The target was histone-lysine N-methyltransferase SETMAR: MSESNIEIRYILKFYYKKGKNATQAAKKICDVYGPNAVSVRVAQNWFKRFQSGNFDVKDEPRSGRPVTDKVVVDAILEKIEQDRRISSYDIAEELGIDHKTVLTHLKKSWIYKKAW

The starting antibody Fv, numbered sequentially along each chain, was: VH: EVQLEESGGGLVTPGGSLRLSCAASGYTSSSRGRSWVRQTPEKRLEWVAFISSRGRTKSYPDTVKGRFTISRDDAKNTLYLQMSSLQSEDTAMYYCTRLGRLTDNYWGRGTTLTVSS VL: QAVVTQESALTTSPGETVTLTCRSSTGALAKSRYANWVQEKPDHLFTGLIGAYNYRLAGVPVRFSGSLIGGKAALTITGAQTEDEAIYFCALIRRHRWVFGGGTKLTVL

Predicted complex (target, then binder):
Amino acid sequence: MSESNIEIRYILKFYYKKGKNATQAAKKICDVYGPNAVSVRVAQNWFKRFQSGNFDVKDEPRSGRPVTDKVVVDAILEKIEQDRRISSYDIAEELGIDHKTVLTHLKKSWIYKKAW
Amino acid sequence: EVQLEESGGGLVTPGGSLRLSCAASGYTSSSRGRSWVRQTPEKRLEWVAFISSRGRTKSYPDTVKGRFTISRDDAKNTLYLQMSSLQSEDTAMYYCTRLGRLTDNYWGRGTTLTVSS
Amino acid sequence: QAVVTQESALTTSPGETVTLTCRSSTGALAKSRYANWVQEKPDHLFTGLIGAYNYRLAGVPVRFSGSLIGGKAALTITGAQTEDEAIYFCALIRRHRWVFGGGTKLTVL
């Protein structure tokens, strides 16, 4: 069931981009996968998510995506604003991330360059 | 994959002592802060100890301060919790963890401590 | 010390969107005071879901999302599944001190 759930999410995305509504998409999926493959309510929830511009349907164990980078940078900047003398080691310790990750994001940030 | 396995739990009488151990495997050998968290019989989660990535900073809530000592042996990838002057309120499932504010959130399976007469 | 309050129980159905909340006794949560979320399943299986700044942890299904709503931290499950039946804890963190809520038992019927 969990593998079919991911497959169904990709099929829902396909129908959304083809201009179907959630009810149409659910019916078409159930015609192929069986009457209990997806409910109209599940399809509606995913279509709401797609309508907001979020098309991420799978579990990704990877980090370093643009959204992830922004969150990490924002977390680092908040720590610096709270304590301008905080070390990169202390930031890594408090956030629970590798020190190299803190340094990498500091190098990407103009704040590191400006603070010199 | 990060895997954490606690050991050393058991039954002790009030006033007794016990040391918990936690073996870590996977990618926990990097220098990271570690914590112990307990779940009481009422299902409440309580943080009870923290040790920093290099062991220089340790902290405890007032409820266990002076009675519990966290330590680490990074060569053995092992975390310890030395508990003394145990009270009935210390009865809980004890989890060794790697908890960080942003990404670290790894838990072991827990080991049970029961303090009763 | 701060008390972290959660709903004791919520019931939902497969496919529904459900929101769990987390409130601090010391006042409304600002964006700089995010909650962490953890899922407990039988037998004592704890899995991290959401880190500070509403960061979804690696391997967590995209149906789980964190937010701040009206001064409370929230965990939303968009399209709940039967395997989401679990106890969900939120935690507020000061430095390295984790203050957990009482947990919300989510039932998916």

All structures and effects described here were computed, by comparing predicted interfaces, and none was measured.

The first mutant combined heavy-chain G33S+S52K with light-chain Y34F. The Gly33 backbone had hydrogen-bonded to target Glu93, Ser52 had grazed the same residue, and Tyr34 had no lasting contact. The combination was predicted to boost binding and became the current lead. In a shifted pose, Ser33 added a side-chain hydrogen bond to Glu93, while Lys52 lay against Glu93 and formed a salt bridge with target Asp90. Phe34 stayed clear of the target, so the gain probably came from offering this acidic patch a hydroxyl and a positive charge, though neither was tested alone.

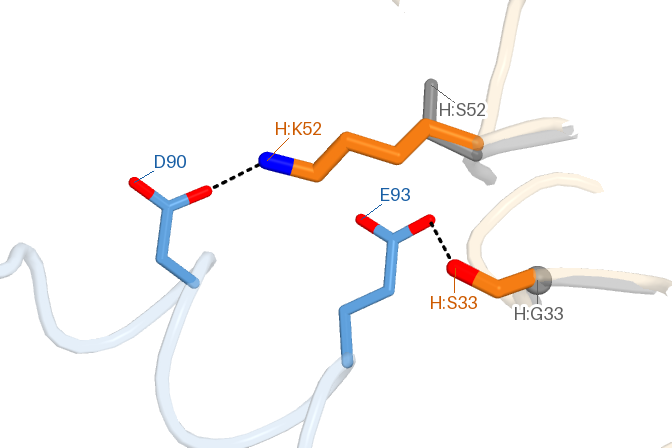
Heavy-chain G33S+S52K beside target Asp90 and Glu93, with old side chains in gray, new ones in orange and target residues in blue. Each close-up shows one of several predicted models, with close polar atoms joined by dashes; the text counts only contacts that most of the models share.

Next, heavy-chain G100W was paired with light-chain Y53V. Gly100 had skimmed target Glu94, Leu95 and Gly96, while Tyr53 had rested on target Ala75 and hydrogen-bonded to Glu78. Predicted binding diminished sharply, and no reliable pose emerged. Tryptophan may have been too large for so close an approach, and valine could not supply the tyrosine's hydrogen bond.

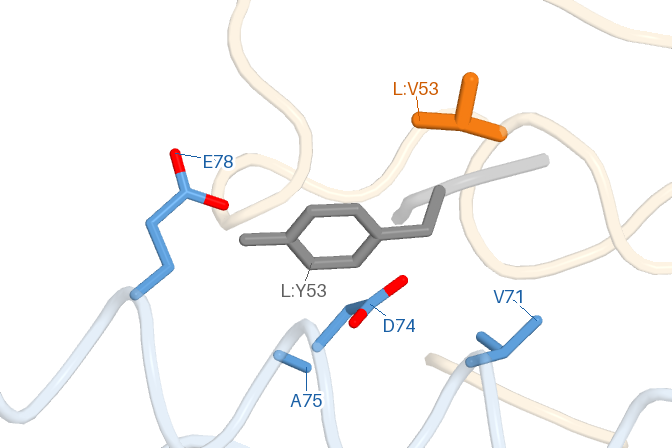
Light-chain Y53V with target Val71, Asp74, Ala75 and Glu78.

Heavy-chain S33T+K52L+T103V came with light-chain Y55V. Ser33 and Lys52 had held the acidic patch, Thr103 had hydrogen-bonded to the target backbone at Leu95 and Gly96, and Tyr55 had covered target Thr68 and Val71. This mutant was predicted to diminish binding greatly. Its contacts were uncertain, but leucine lacks the charge for a salt bridge, and valine keeps threonine's shape without its hydroxyl.

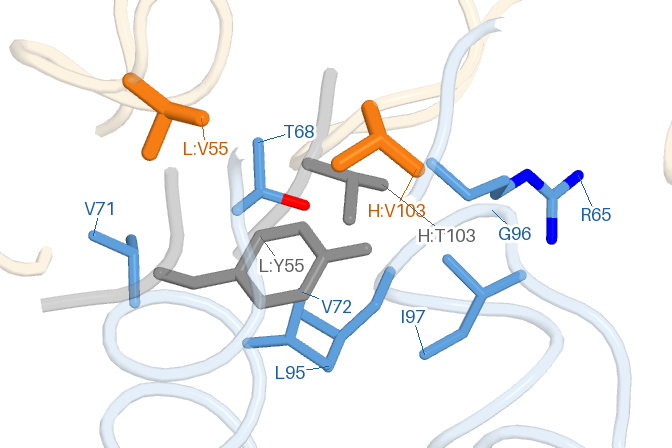
Heavy-chain T103V and light-chain Y55V with target Thr68, Val71, Leu95 and Gly96.

Heavy-chain S33H+K52N+L102Y and light-chain Y55N revisited three of those positions and added Leu102, which had nestled against target Val72 and Leu95. Modelled binding fell steeply, leaving no dependable structure. Loss of the lysine's charge and crowding by the two new rings were both plausible causes.

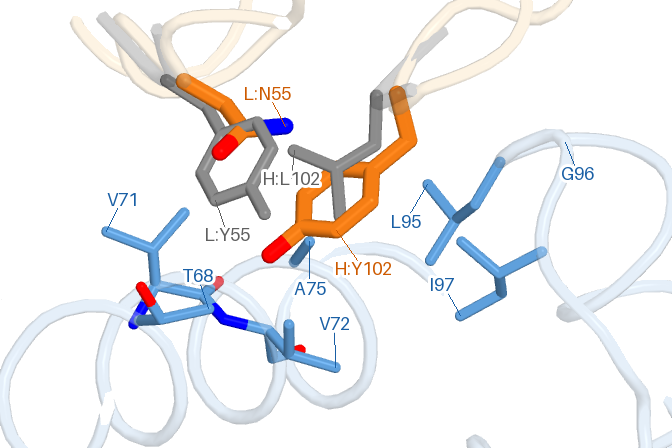
Heavy-chain L102Y and light-chain Y55N near target Thr68, Val71, Val72 and Leu95.

Another mutant joined heavy-chain S33Y+R101K+D104L to light-chain Y55F. Ser33 had bonded to target Glu93, Arg101 had paired backbones with target Glu94 and Leu95, Asp104 had touched target Gly96, and Tyr55 had met target Thr68 and Val71. The prediction was for much diminished binding. No trustworthy pose showed why, although tyrosine may not have fitted the space that serine occupied.

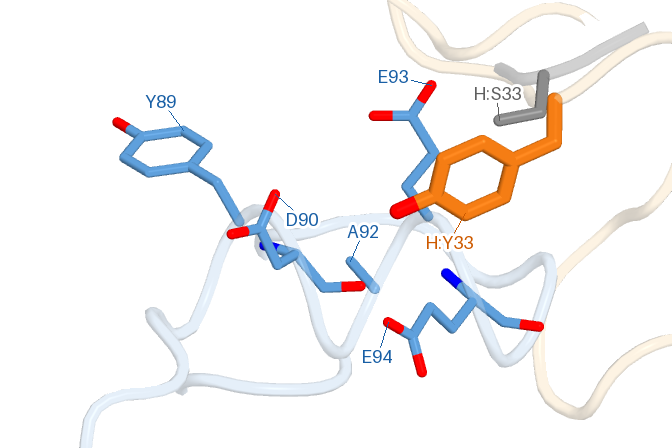
Heavy-chain S33Y with target Tyr89, Asp90, Ala92, Glu93 and Glu94.

Heavy-chain S53R+L102M replaced a serine hydrogen-bonded to target Glu93 and the leucine on target Val72 and Leu95. The pair was predicted to diminish binding, and the antibody could not be placed with confidence. Arginine's charge should suit an acidic patch, but its length may have spoiled a close hydrogen bond, and flexible methionine may have packed less well than a branched residue.

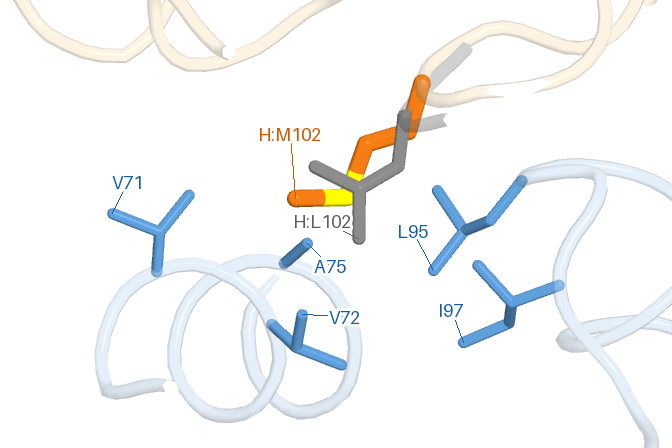
Heavy-chain L102M among target Val71, Val72, Ala75, Leu95 and Ile97.

Heavy-chain R32F+S53Y was then combined with light-chain A52F+Y53H. Arg32 had formed a salt bridge with target Asp98 and bonded to the Gly96 backbone, and Ser53 had engaged target Glu93. On the light chain, Ala52 had brushed target Val71 and Tyr53 had contacted target Ala75 and Glu78. A large loss of binding was predicted. The geometry was unresolved, but the rings may have removed polar contacts and crowded sites that had held small residues.

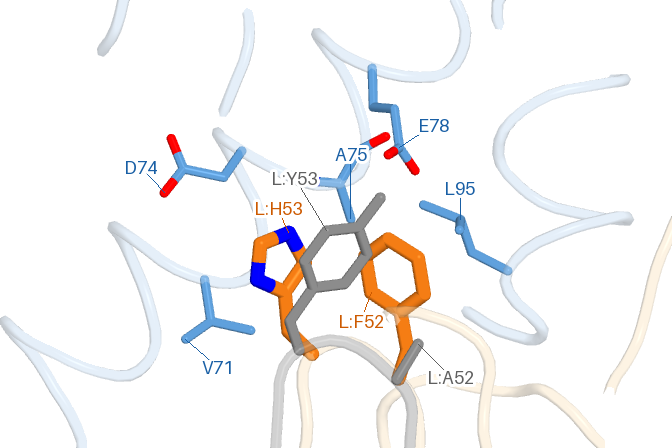
Light-chain A52F+Y53H facing target Val71, Asp74, Ala75 and Glu78.

Heavy-chain S31V+R32H+K52S altered a serine at the fringe of target Glu93 and the basic residues paired with target Asp98 and Asp90. Binding was expected to diminish. No clear pose resulted, but neither a mostly neutral histidine nor a serine was likely to preserve a salt bridge.

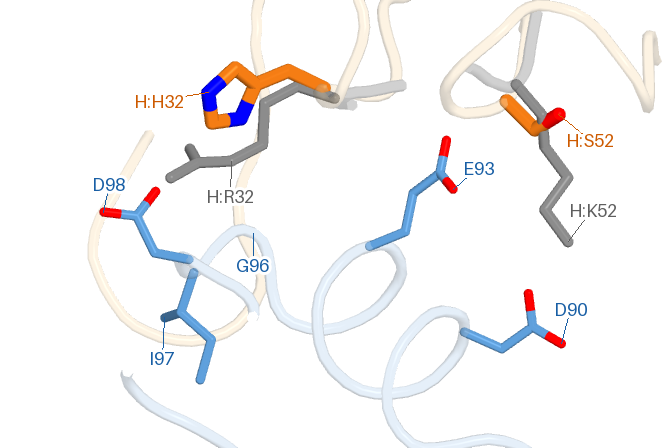
Heavy-chain R32H+K52S with target Asp90, Glu93 and Asp98.

Heavy-chain R32G+R101K was tried with light-chain Y53I+Y55H. Arg32 had reached target Asp98, Arg101 had lain on target Leu95 near Lys79, and the tyrosines had spanned the target from Thr68 to Glu78. This set was predicted to diminish binding and gave no firm placement. Glycine removed the Arg32 side chain and isoleucine the Tyr53 hydroxyl, either of which could have mattered, while lysine presumably kept a like charge near Lys79.

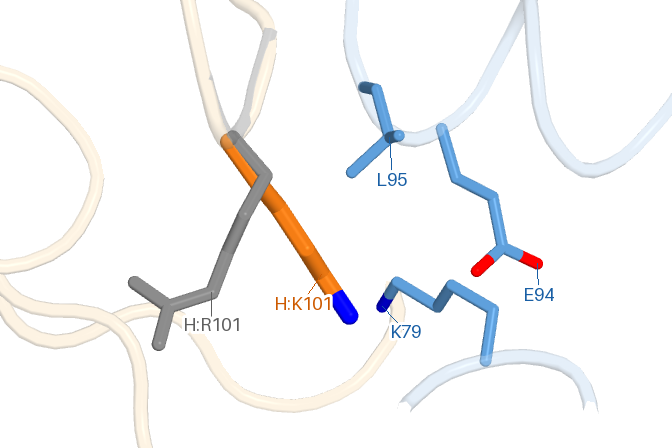
Heavy-chain R101K near target Lys79, Glu94 and Leu95.

Heavy-chain S31T+T103P changed the serine bordering target Glu93 and the threonine bonded to target Leu95 and Gly96. Computed binding diminished markedly, with no interpretable contacts. Proline has neither a backbone NH nor a hydroxyl, and it restricts the loop's shape, so it may have disrupted the pairing with the target backbone.

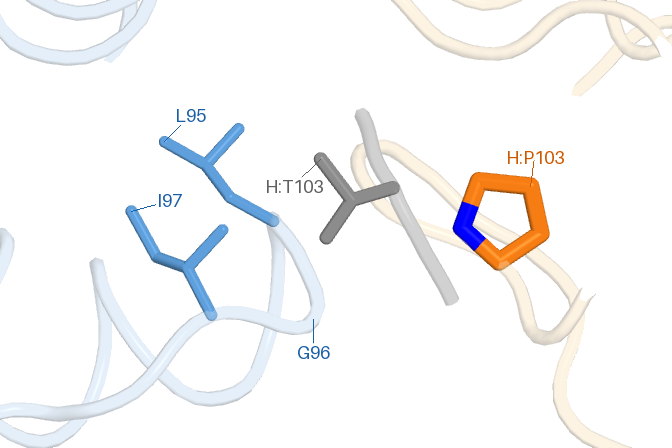
Heavy-chain T103P alongside target Leu95, Gly96 and Ile97.

In heavy-chain S33D+D104I, the outgoing residues had touched target Glu93 and Gly96, respectively. The mutant was predicted to diminish binding severely. Its pose was unreliable, but a carboxylate beside Glu93 would probably be repelled. The isoleucine's share could not be separated.

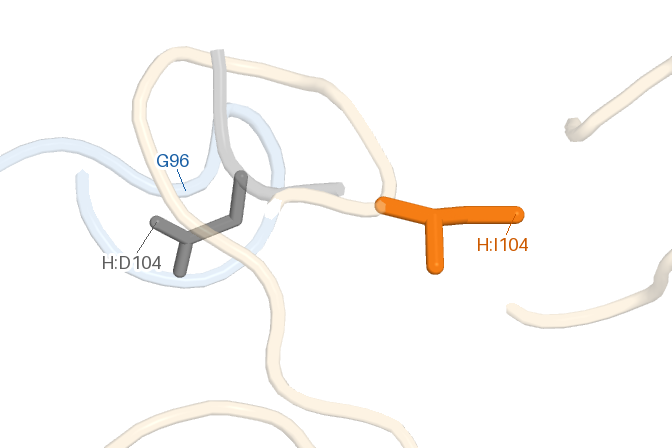
Heavy-chain D104I next to target Gly96.

Heavy-chain S33P+K52D replaced the serine on target Glu93 and the lysine on target Asp90. Diminished binding was predicted, without a settled arrangement of the chains. The likely trouble was that proline removed hydrogen-bond donors while aspartate turned an attraction into a repulsion.

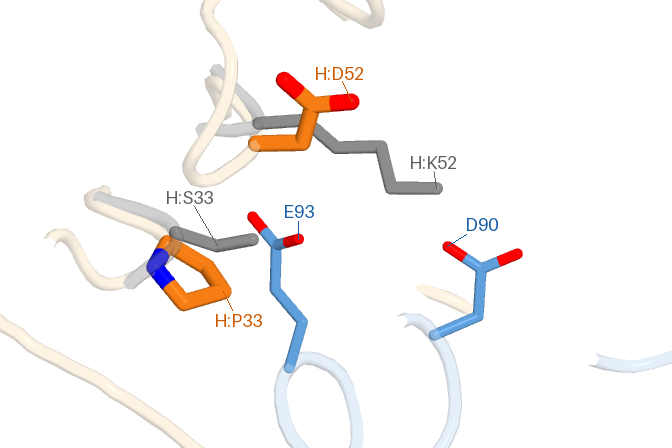
Heavy-chain S33P+K52D opposite target Asp90 and Glu93.

Heavy-chain S31Y+G100K enlarged two residues with only glancing contacts, Ser31 at target Glu93 and Gly100 along target Glu94 to Gly96. Predicted binding dropped far below that of the current lead. There was no credible pose to inspect, but together with the tryptophan mutant, this suggested limited room at position 100.

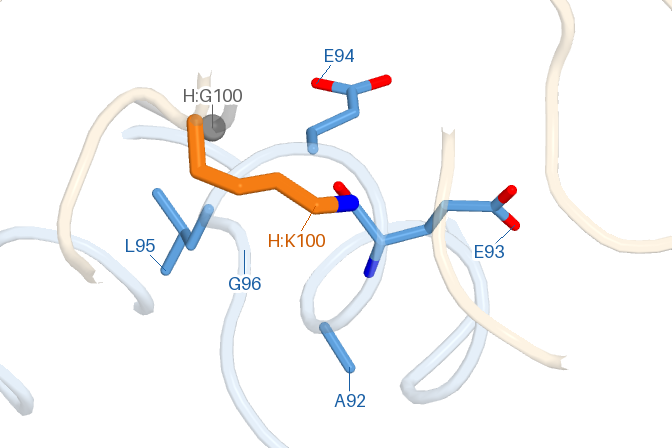
Heavy-chain G100K with target Ala92 through Gly96.

Heavy-chain S53G+T103N+D104E followed. Ser53 had bonded to target Glu93, Thr103 had bonded to the target backbone at Leu95 and Gly96, and Asp104 had leaned on Gly96. Together the substitutions were predicted to diminish binding strongly. New contacts could not be assigned, but the lost serine hydroxyl or the altered reach of the other two side chains may have been responsible.

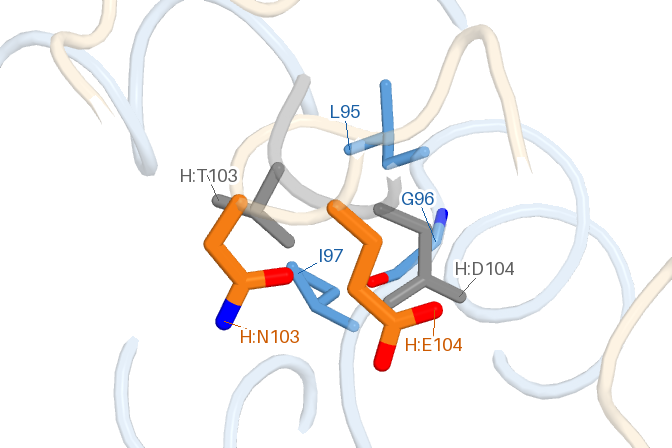
Heavy-chain T103N+D104E beside target Leu95, Gly96 and Ile97.

Heavy-chain G100A+R101I changed the glycine skimming target Glu94 to Gly96 and the arginine that lay on target Leu95, close to the like charge of Lys79. This pair was predicted to boost binding greatly and became the current lead. Ala100 still made only light contact, while Ile101 packed against Glu94 and Leu95 and kept the backbone hydrogen bond to Glu94. The pose shifted, bringing light-chain Phe34 onto target Ala75 and Glu78, although heavy-chain Thr103 lost its backbone bond to Leu95. Exchanging charge repulsion for nonpolar packing was a plausible explanation, but alanine may also have helped by stiffening the loop.

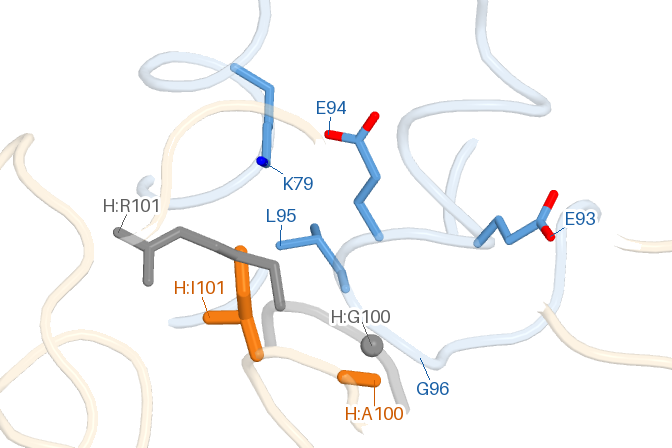
Heavy-chain G100A+R101I with target Lys79 and Glu93 through Gly96.

On that background, heavy-chain R32V was combined with light-chain S32N+R56S. Heavy-chain Arg32 had retained its salt bridge to target Asp98, light-chain Ser32 had touched target Glu78, and light-chain Arg56 had no stable partner. Binding was predicted to diminish substantially. In the shifted pose, Val32 only grazed target Glu93, Asn32 lost steady contact, and Ser56 brushed target Gly64 and Arg65. Heavy-chain Thr103 also lost its hydrogen bond to target Gly96. Removing the arginine's long polar reach probably contributed, in keeping with every earlier mutant that replaced it.

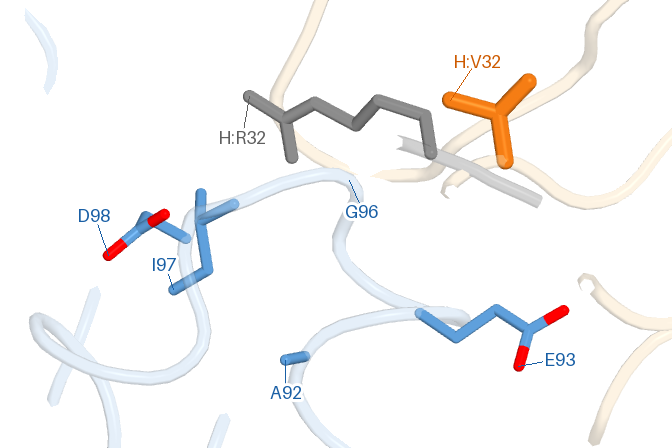
Heavy-chain R32V near target Ala92, Glu93, Gly96, Ile97 and Asp98.

Heavy-chain S31L+L102I was tested with light-chain H96Y+W98T. Leu102 had packed and paired backbones with target Leu95, His96 had just reached target Glu94, and neither Ser31 nor Trp98 had a persistent contact. The mutant was predicted to boost binding and took over as the current lead. Ile102 preserved the Leu95 interactions and added target Val67, while the other three positions remained peripheral. As the pose moved, heavy-chain Arg32 and Arg98 gained hydrogen bonds to the target backbone at Ala92 and Glu93, respectively, and some light-chain packing was lost. Better nonpolar fit and the new bonds may have explained the gain, but no substitution was isolated.

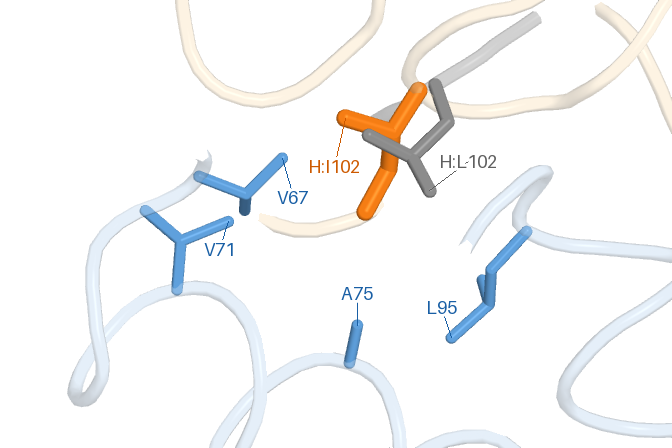
Heavy-chain L102I among target Val67, Val71, Ala75 and Leu95.

That mutant was the best design overall, carrying heavy-chain S31L+G33S+S52K+G100A+R101I+L102I and light-chain Y34F+H96Y+W98T. It was predicted to bind far better than the starting antibody, with moderate confidence in the modelled interface.

Its sequence was: VH: EVQLEESGGGLVTPGGSLRLSCAASGYTSSLRSRSWVRQTPEKRLEWVAFIKSRGRTKSYPDTVKGRFTISRDDAKNTLYLQMSSLQSEDTAMYYCTRLAIITDNYWGRGTTLTVSS VL: QAVVTQESALTTSPGETVTLTCRSSTGALAKSRFANWVQEKPDHLFTGLIGAYNYRLAGVPVRFSGSLIGGKAALTITGAQTEDEAIYFCALIRRYRTVFGGGTKLTVL

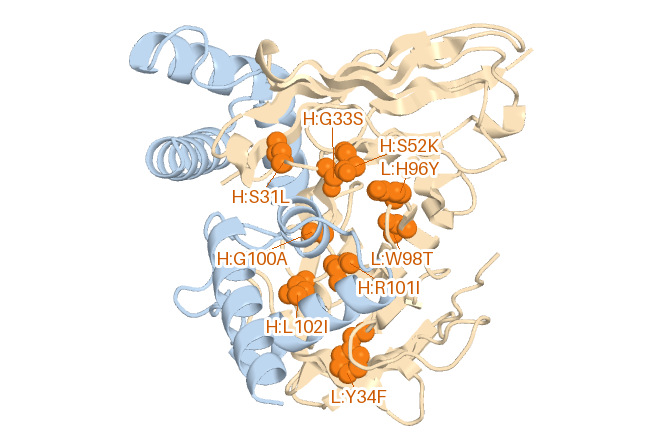
The whole final complex, with the target in pale blue, the antibody in pale orange and side chains that differ from the start as orange spheres.

Taken together, the predictions favored a binder that met target Asp90 and Glu93 with a positive charge and small hydrogen-bond donors: lysine at heavy-chain 52 and serines at 33 and 53. They also favored keeping heavy-chain Arg32, which could reach either target Asp98 or the nearby backbone. Along target Glu94 to Gly96, the preferred heavy-chain loop paired backbone to backbone, with a small residue at 100, branched nonpolar residues at 101 and 102 against Leu95, and threonine at 103. The light chain completed the final interface, with Tyr53 on target Val71, Ala75 and Glu78, and Tyr55 on target Arg65 and Val67. Light-chain Arg33 formed a salt bridge to target Glu78, as light-chain Arg95 did to target Asp83, Asp90 and Glu94.

Because every mutant carried several substitutions, preferences at single positions remained inferences. On the heavy chain, the predictions argued against bulk at 33, 53 or 100, acidic residues at 33 or 52, proline at 33 or 103, a positive charge at 101 beside target Lys79, and replacing Arg32 or Asp104. On the light chain, they argued against giving up either Tyr53 or Tyr55.